User: The target is a bacterial DUF3830 family protein.

Target sequence: MNLKIELPDFEVTATLELYSERAPRVCQAIYDSLAVPLETRTQHACFDGHEIYCFLPEMAEPPPIENRTMRPRPGEVMFFHAAKNDFAVLDSDRLAPGQGPMFELALIYGEVDLRHLWEEGLHGSLVGRVTTNFAAFAEAAGRTLNEGATPLRISREIAEAPSLRMSDEGQDSEHRA

Starting minibinder: MIEEVEIEVKNSQELIDILEEEFGFDPPKAKAIPDKDGRSVIVEFTNKDGNKYRVEARFLEKD

Structure prediction before any mutation:
């Protein structure tokens, strides 16, 4: 399963390859959530280094943590499911209005240090990597730190590989499984 | 007691600078609560002196 990542203001298009064998339930949930292309904006991380992130559409059945790591490498992608109160560091009832459960996709474009987040109990799934145009993607993502949020589009990418098809008769082996 | 503060910032770098310089921010004891549309973020933390803050940062539109 592949996703297309677009930063249209930077004229960048990249491919995200999902780790379907290592995080099968999370990857399927992400893929299912993108039945309609996601049109959103980047946010740049303030605490952990070279990361931009966004939020996926609400998932009715949040997946479990799979392929867990504290040390994503440049180009890798993390998924976080946060319940309503998981973001609160303090015992406070003044959370942002409308902040229900959140499903975050974090795109790592350089060195990061997630150990601080793990000390606070926030855990995530390693779900994929950027496989094309990573240098251009990383350059654009890095510019958002000082230039601010930019439009971000994420959609399903259909590959023409022999084992992956919608209606190609040569792909019937998947339908028998 | 949590001290609540609202600020406006141009970008994430300015937010980082303000948290560190004015509020004594030390990353290991903080969480960010982003708005889903990317227009603001709430940072809740205990600073190095033990004071508790909730800082709501609104991102200014680009010129």
């Amino acid at each position: 399963m592949n996703l297309k990542i677009e930063l249209p203001d930077f004229e960048v298009t990249a491919t995200l390859e999902l780790y379907s064998e290592r995080a099968p339930r999370v990857c399927q949930a992400i893929y299912d959530s993108l039945a309609v292309p996601l049109e959103t904006r980047t946010q740049h991380a303030c605490f952990d280094g070279h990361e931009i992130y966004c939020f996926l559409p609400e998932m009715a059945e949040p997946p479990p943590i799979e392929n867990r790591t504290m040390r994503p490498r440049p180009g890798e992608v993390m998924f976080f499911h946060a319940a309503k109160n998981d973001f609160a560091v303090l015992d406070s009832d003044r959370l942002a209005p409308g902040q229900g459960p959140m499903f975050e996709l974090a795109l790592i474009y350089g060195e990061v240090d997630l150990r601080h987040l793990w000390e606070e109990g926030l855990h995530g799934s390693l779900v994929g990597r950027v496989t094309t145009n990573f240098a251009a993607f990383a350059e654009a993502a890095g510019r958002t730190l000082n230039e601010g949020a930019t439009p971000l589009r994420i959609s399903r990418e259909i590959a023409e590989a022999p084992s992956l098809r919608m209606s190609d008769e040569g792909q019937d082996s998947e339908h028998r499984a | 007691m949590i001290e609540e503060v609202e600020i406006e910032v141009k970008n994430s770098q300015e937010l980082i600078d303000i948290l560190e310089e004015e509020f004594g921010f030390d990353p290991p004891k903080a969480k960010a609560i982003p708005d889903k549309d990317g227009r603001s973020v709430i940072v809740e933390f205990t600073n190095k002196d033990g004071n508790k803050y909730r800082v709501e940062a609104r991102f200014l539109e680009k010129d």

Model: The structures and outcomes that follow are computed predictions, plausible but never checked by measurement.

User: The first candidate is Asn11→Ser. This binder loop residue rests against the target's Asn146 and hydrogen-bonds to its backbone. What happens?

Model: The modelled interface improves, and this becomes the working design. Ser11 keeps both interactions and adds a hydrogen bond to the backbone of target Leu145. The shorter side chain probably fits this stretch more closely, outweighing contacts lost elsewhere with target Cys46, Asp86 and Leu90.

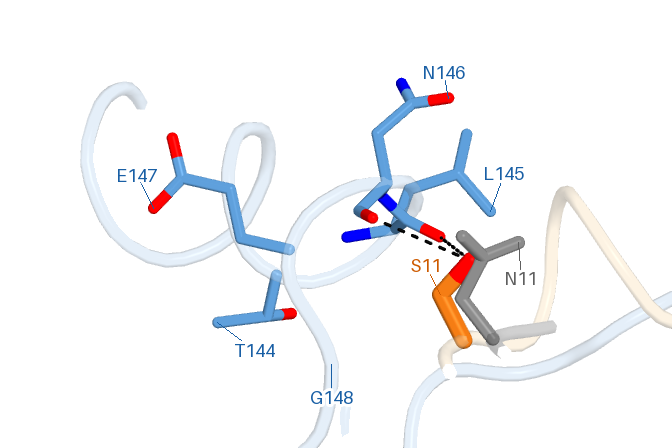
Asn11→Ser beside target Leu145 and Asn146, with the old side chain gray, the new one orange and target residues blue. These views use one predicted model apiece and draw its polar contacts as dashes; the text goes by what most predictions agree on, which may be fewer bonds.

User: What about Gly38→Ala + Ile42→Val + Arg54→Glu? Gly38 grazes target Gln43, Ile42 has no lasting contact, and Arg54 brushes target Asp91.

Model: The ranking holds level, so the edits are dropped. Val42 meets target Leu95 and Glu54 hydrogen-bonds to target Ser92, while Ala38 stays marginal. The new contacts bring no evident net gain.

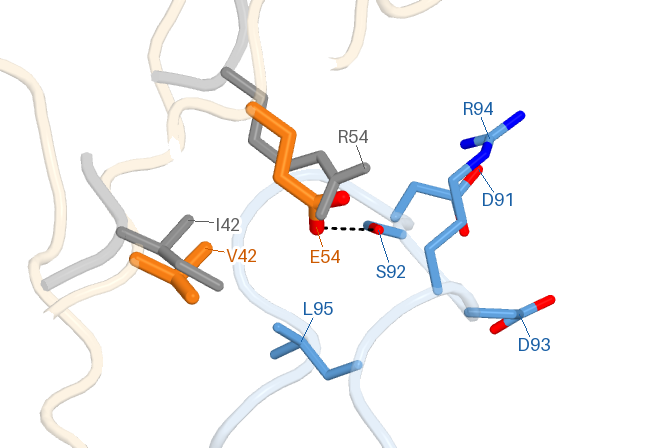
Arg54→Glu and Ile42→Val near target Ser92, Arg94 and Leu95.

User: Next is Ile42→Glu + Lys62→His. Ile42 sits on a strand, free of the target, and Lys62 hydrogen-bonds to the backbone of target Glu147.

Model: This ranks about the same and is set aside. Glu42 forms a salt bridge with target Arg94, and His62 makes a backbone hydrogen bond to target Arg41 instead. Lost contacts with target Phe87 and Leu90 may cancel any benefit.

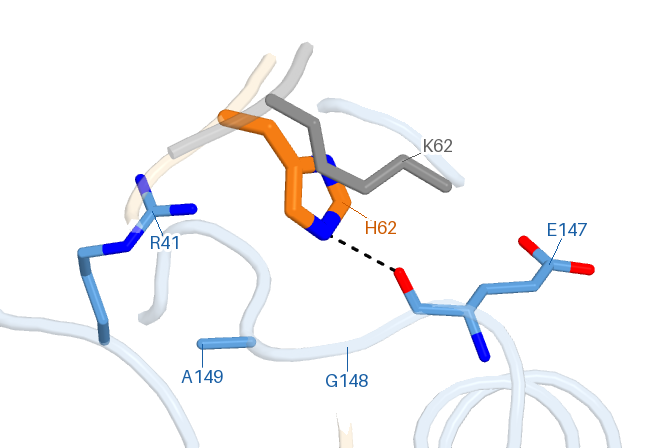
Lys62→His near target Arg41 and Glu147.

User: And Glu61→Asp, in the binder's tail, where Glu61 has no consistent partner on the target?

Model: Little changes, and Glu61 stays. Aspartate finds no partner either, so shortening this acid probably matters little.

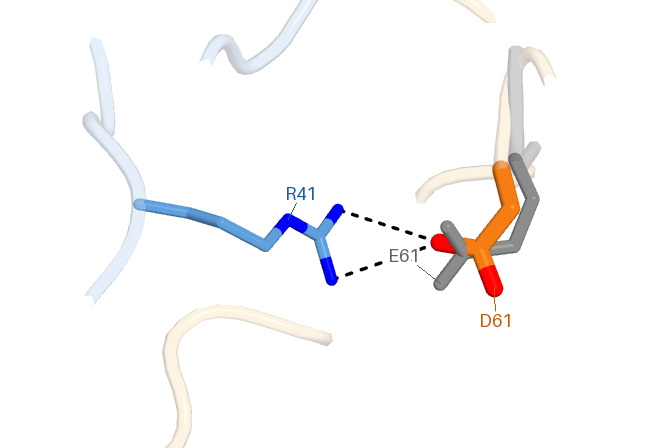
Glu61→Asp near target Arg41.

User: How does Ser12→Asp fare? Ser12, in the binder's first helix, lies against target His44, hydrogen-bonds to its backbone, and shares a backbone-to-backbone bond with target Leu145.

Model: It underperforms in silico and is discarded. Asp12 makes the same contacts, so they don't explain the decline. One possibility is that a charge is costly to shield from water in this snug spot.

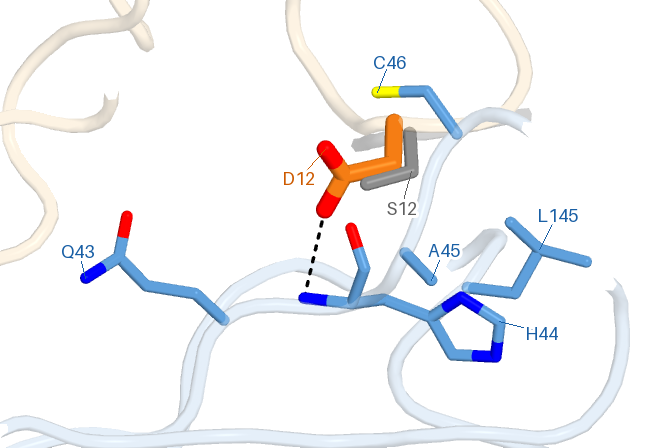
Ser12→Asp beside target His44, Cys46 and Leu145.

User: What does Val41→Gln do? This strand valine makes no regular contact with the target.

Model: It leaves the ranking essentially unchanged and isn't kept. Gln41 reaches target Tyr53 with a hydrogen bond, which may only repay the cost of taking the amide out of water.

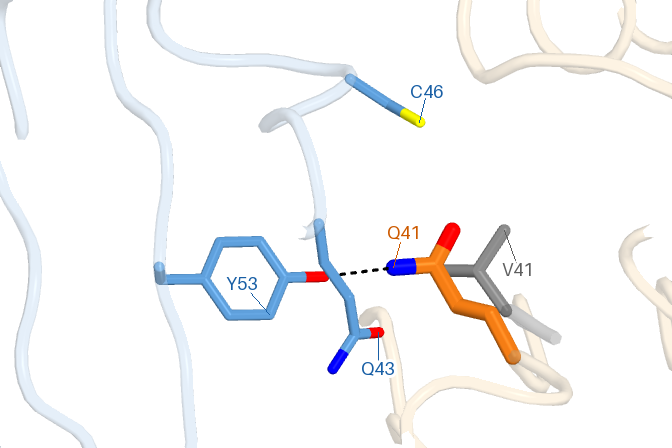
Val41→Gln near target Gln43, Cys46 and Tyr53.

User: Now Asp35→Leu + Glu44→Leu. Asp35, in a loop, skims target Phe55, and Glu44, on a strand, leans on target Leu90.

Model: The pair outperforms the working design in silico, and both edits are carried forward. Leu35 settles against target Gln99, Leu44 keeps the contact with target Leu90, and binder Arg54 now engages target Leu95. Leucine plausibly suits a greasy neighbor better than an acid does, though this candidate can't separate the edits.

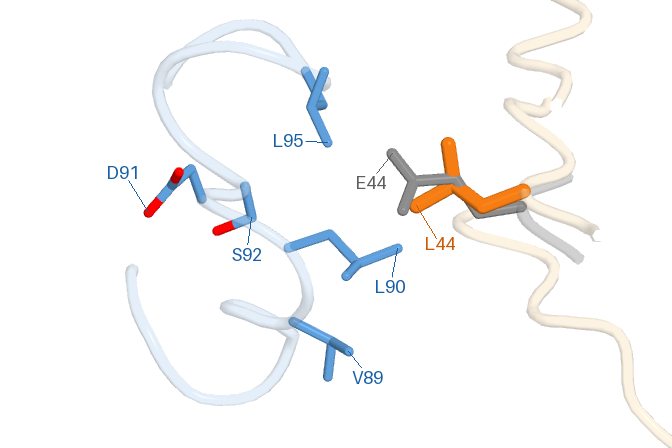
Glu44→Leu near target Val89, Leu90 and Leu95.

User: Consider Lys31→Met + Lys36→His + Lys62→Met. Lys31 touches target Val89. Lys36 lies against target Gln99 and Met102, with a backbone hydrogen bond to the former. Lys62 grazes target Glu147 and Ala149.

Model: The modelled interface deteriorates, so the lysines stay. Met31 shifts to target Phe87 and Trp118, His36 bonds to the backbone of target Gly100 and Pro101, and Met62 remains peripheral. Losing the backbone bond to target Gln99, along with binder Leu35's contact there, may hurt, but no single edit can be blamed.

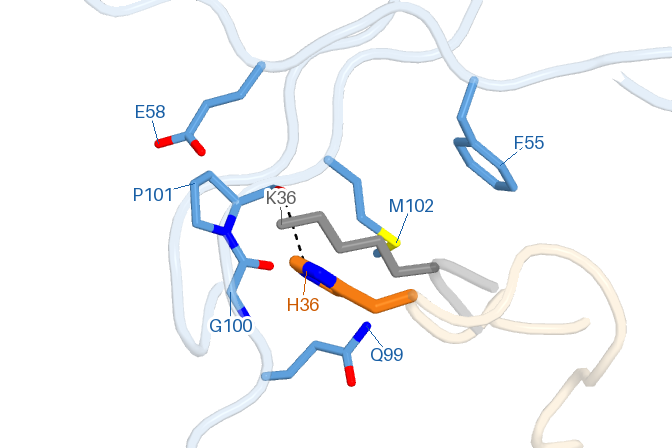
Lys36→His beside target Gln99, Gly100, Pro101 and Met102.

User: What about Phe59→Ile, on the binder's last strand? The ring only brushes target Gln43.

Model: It ranks worse, and Phe59 remains. Ile59 falls out of contact, and binder Leu35 loses target Gln99. The ring may support the binder's own shape, an indirect way of helping the interface.

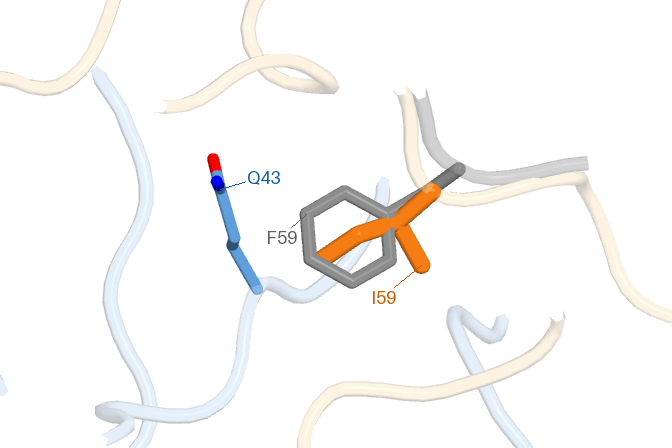
Phe59→Ile near target Gln43.

User: Then Ser12→Val. The serine still sits against target His44 and hydrogen-bonds to its backbone.

Model: This candidate ranks better and becomes the working design. Val12 gives up the hydrogen bond but nestles among target His44, Cys46 and Leu145. Target Cys46 also gains binder Ala32 as a neighbor while losing binder Ile16. The site seems to reward nonpolar packing, which also fits the decline with aspartate.

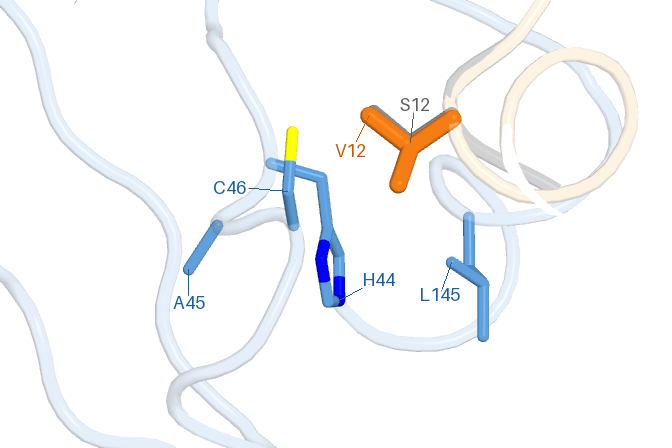
Ser12→Val among target His44, Cys46 and Leu145.

User: And Pro34→Leu? Pro34, on the binder's second strand, rests on target Tyr53 and Phe55.

Model: The modelled interface deteriorates sharply, and proline stays. Leu34 still touches both rings, adds target Gln43 and makes a backbone hydrogen bond to target Gln99, while binder Lys36 loses target Met102. Proline's compact, rigid ring probably fits the aromatic surface and sets the path of the next loop in a way leucine cannot.

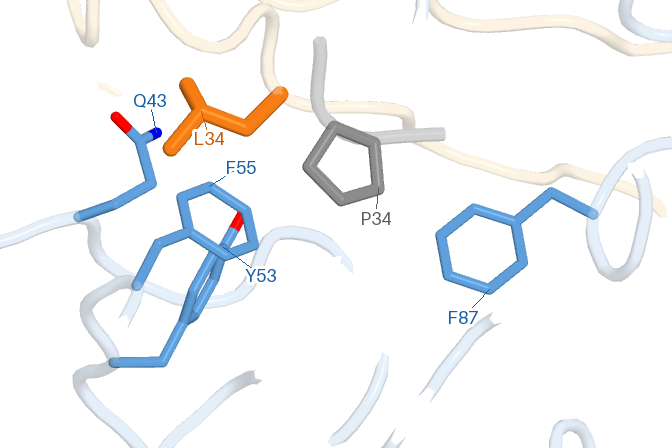
Pro34→Leu against target Gln43, Tyr53 and Phe55.

User: Next comes Gln13→Phe + Val41→Ile + Val43→Glu. Gln13 lies along target Leu145 and Asn146, bonding backbone to backbone with the former. Val41 skims target Gln43, Cys46 and Tyr53, and Val43 contacts target Phe47.

Model: It ranks far worse and is dropped. The prediction gives no reliable placement for the binder, so new contacts can't be described. Putting an acid against target Phe47 is a plausible cause, but the other edits may contribute.

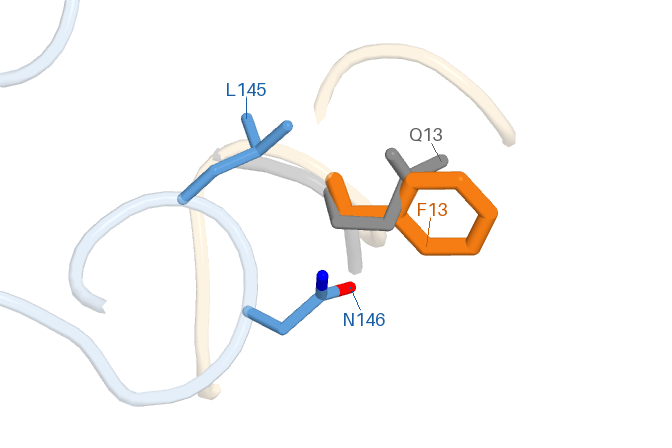
Gln13→Phe with target Leu145 and Asn146.

User: How about Ala30→Val + Leu35→Ser + Val41→Tyr? Ala30 touches target Phe47, Leu35 touches target Gln99, and Val41 is just within reach of target Gln43, Cys46 and Tyr53.

Model: The combination underperforms in silico and isn't adopted. Val30 stays on target Phe47, and Ser35 largely loses contact. Tyr41 meets target Cys46 and hydrogen-bonds to target Tyr53 and the backbone of target His44. Extra bulk at binder position 30 or 41 may cause crowding, though the cause isn't isolated.

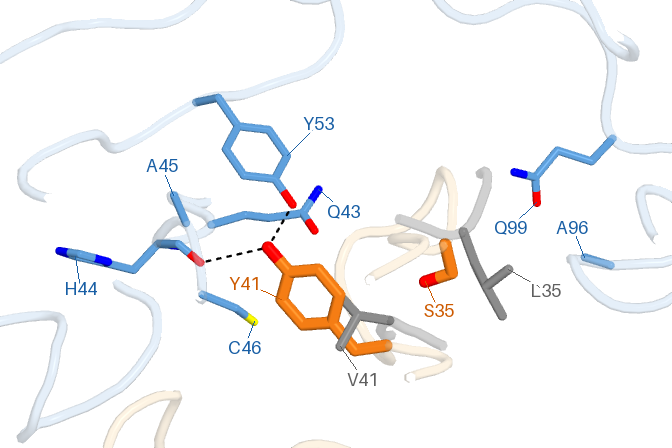
Val41→Tyr and Leu35→Ser near target His44, Cys46, Tyr53 and Gln99.

User: What does Leu35→Asp do alone? It restores the starting residue where leucine lies against target Gln99.

Model: The ranking hardly moves, and Leu35 is retained. Asp35 only grazes target Gln43, Phe55 and Gln99. The leucine's contact therefore seems dispensable, which suggests that Glu44→Leu supplied most of that pair's earlier gain.

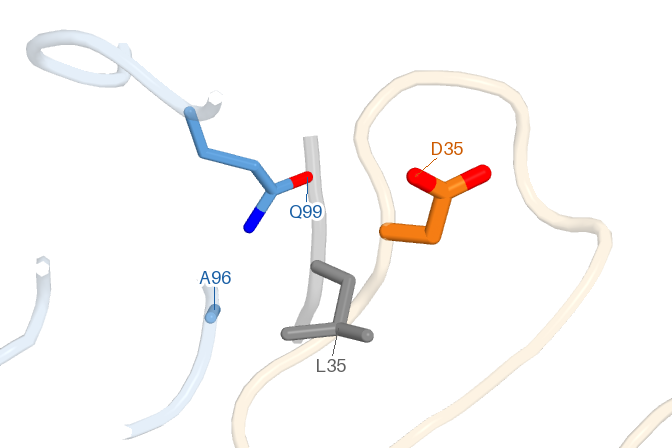
Leu35→Asp near target Ala96 and Gln99.

User: And Gln13→Arg, at the helix position that rests on target Leu145 and Asn146 and bonds to the former's backbone?

Model: It performs comparably in silico, so Gln13 stays. Arg13 preserves those contacts, probably because the hydrogen bond uses the binder's backbone and either long side chain can lie along the surface.

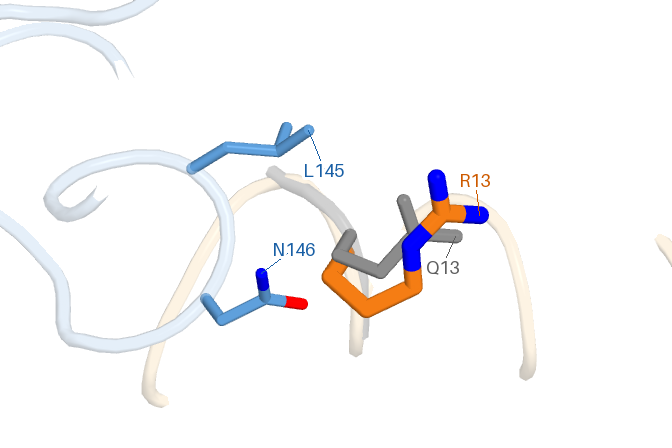
Gln13→Arg beside target Leu145 and Asn146.

User: Now Leu15→Met + Leu19→Tyr + Arg39→His. The helix leucines lightly touch target Cys46 and Phe47, respectively, and Arg39 sits near the like-charged target Arg41.

Model: This ranks much worse and is discarded. Met15 and Tyr19 press closer to their target neighbors, and His39 hydrogen-bonds to target Arg41. Those favorable-looking contacts don't account for the fall. Replacing the leucines may disturb the binder's own core.

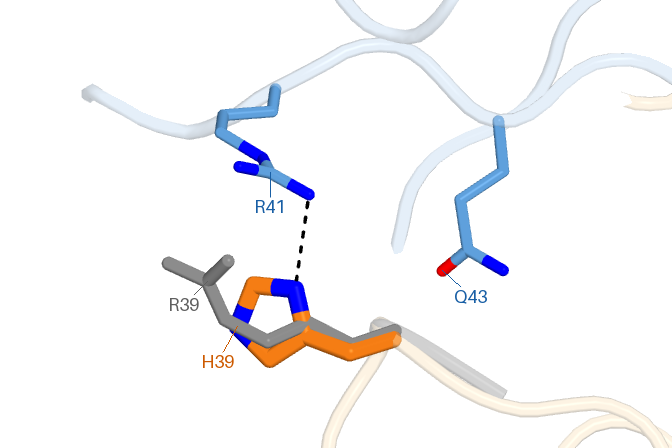
Arg39→His beside target Arg41 and Gln43.

User: What about Ala32→Ser? This strand alanine sits against target Cys46 and Phe47.

Model: There is no appreciable change, and Ala32 is kept. Ser32 touches the same residues, and is presumably small enough to fit without gaining anything from its hydroxyl.

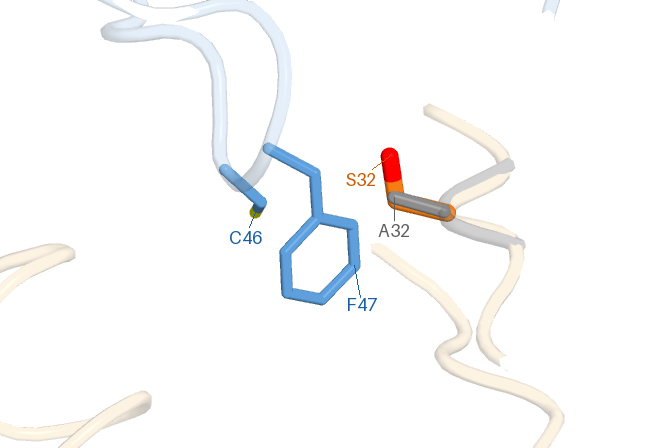
Ala32→Ser against target Cys46 and Phe47.

User: Take Lys10→Arg + Phe25→Met + Lys36→Thr, all in loops. Lys10 skims target Glu147 and Gly148, and Phe25 contacts target Phe47. Lys36 touches target Met102 and makes a backbone hydrogen bond to target Gln99.

Model: The modelled interface improves, and all three edits join the working design. Arg10 stays peripheral, Met25 keeps target Phe47, and binder Ile16 now reaches that ring too. Thr36 holds the old interactions and also leans on target Gln99. Flexible methionine may allow closer packing, and threonine may steady its loop, but the credit can't be divided.

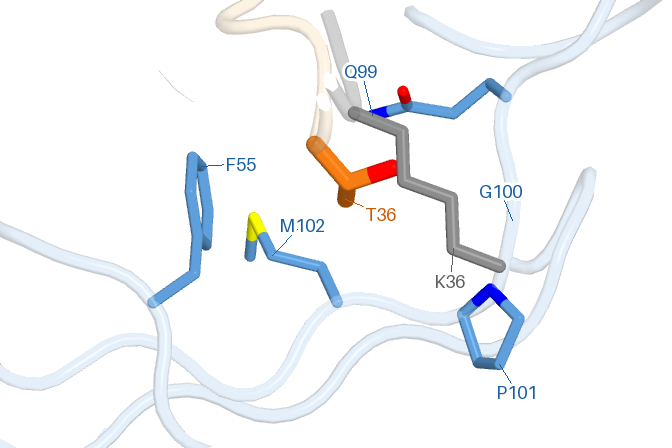
Lys36→Thr beside target Gln99 and Met102.

User: And Ala30→Phe, where the loop alanine meets target Phe47?

Model: It ranks worse, so Ala30 remains. Phe30 touches the same ring and gains no new partner. Space is probably limited, which would also fit the decline of the candidate containing Val30.

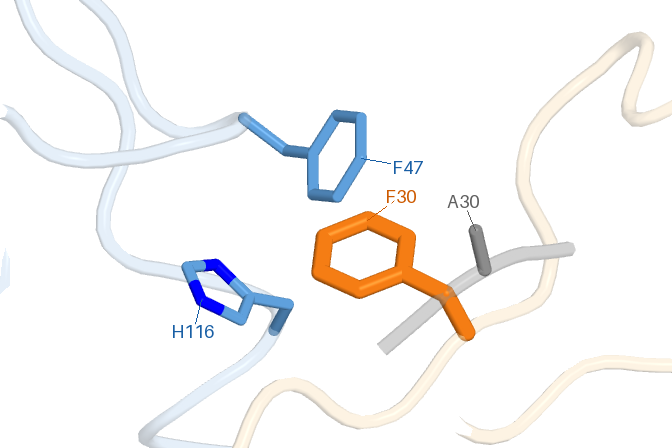
Ala30→Phe near target Phe47 and His116.

User: Which design comes out best overall, and what does this target want from a binder?

Model: The best carries Lys10→Arg + Asn11→Ser + Ser12→Val + Phe25→Met + Asp35→Leu + Lys36→Thr + Glu44→Leu. It ranks far better than the start, and its interface is predicted with confidence.

Final sequence: MIEEVEIEVRSVQELIDILEEEFGMDPPKAKAIPLTDGRSVIVLFTNKDGNKYRVEARFLEKD

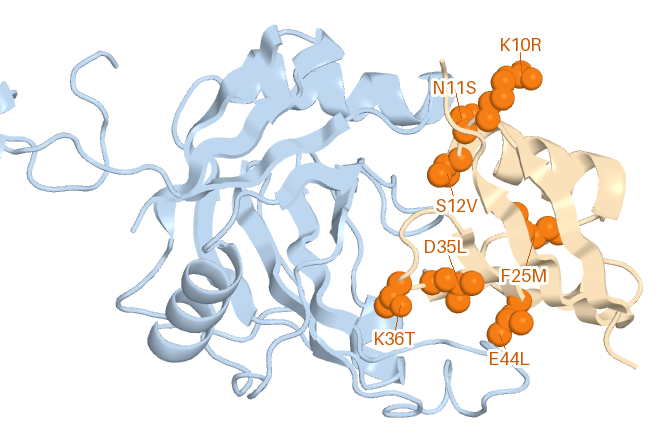
The whole final complex, target pale blue and binder pale orange, with side chains that differ from the start as orange spheres.

The predictions favor a small hydrogen-bonding side chain at binder position 11, facing the backbone of target Leu145 and Asn146, and a compact nonpolar one at 12, among target His44, Cys46 and Leu145. Position 13 bonds through its backbone and accepts glutamine or arginine.

They favor surrounding target Phe47 with the binder's nonpolar Ile16, Met25 and Val43, with small residues at 30 and 32. Binder Pro34 belongs against target Tyr53 and Phe55, followed by a backbone bond from position 36 to target Gln99. Leucine appears useful at binder position 44, while 35 is tolerant.

The predictions argue against aspartate at binder position 12, a bulky ring at 30, and replacing the binder's Pro34 or Phe59. Less certainly, since the edits came in groups, they discourage an acid at 43 and changes to the binder's Leu15 and Leu19. They favor close fit over simply adding polar contacts, which often bring no gain.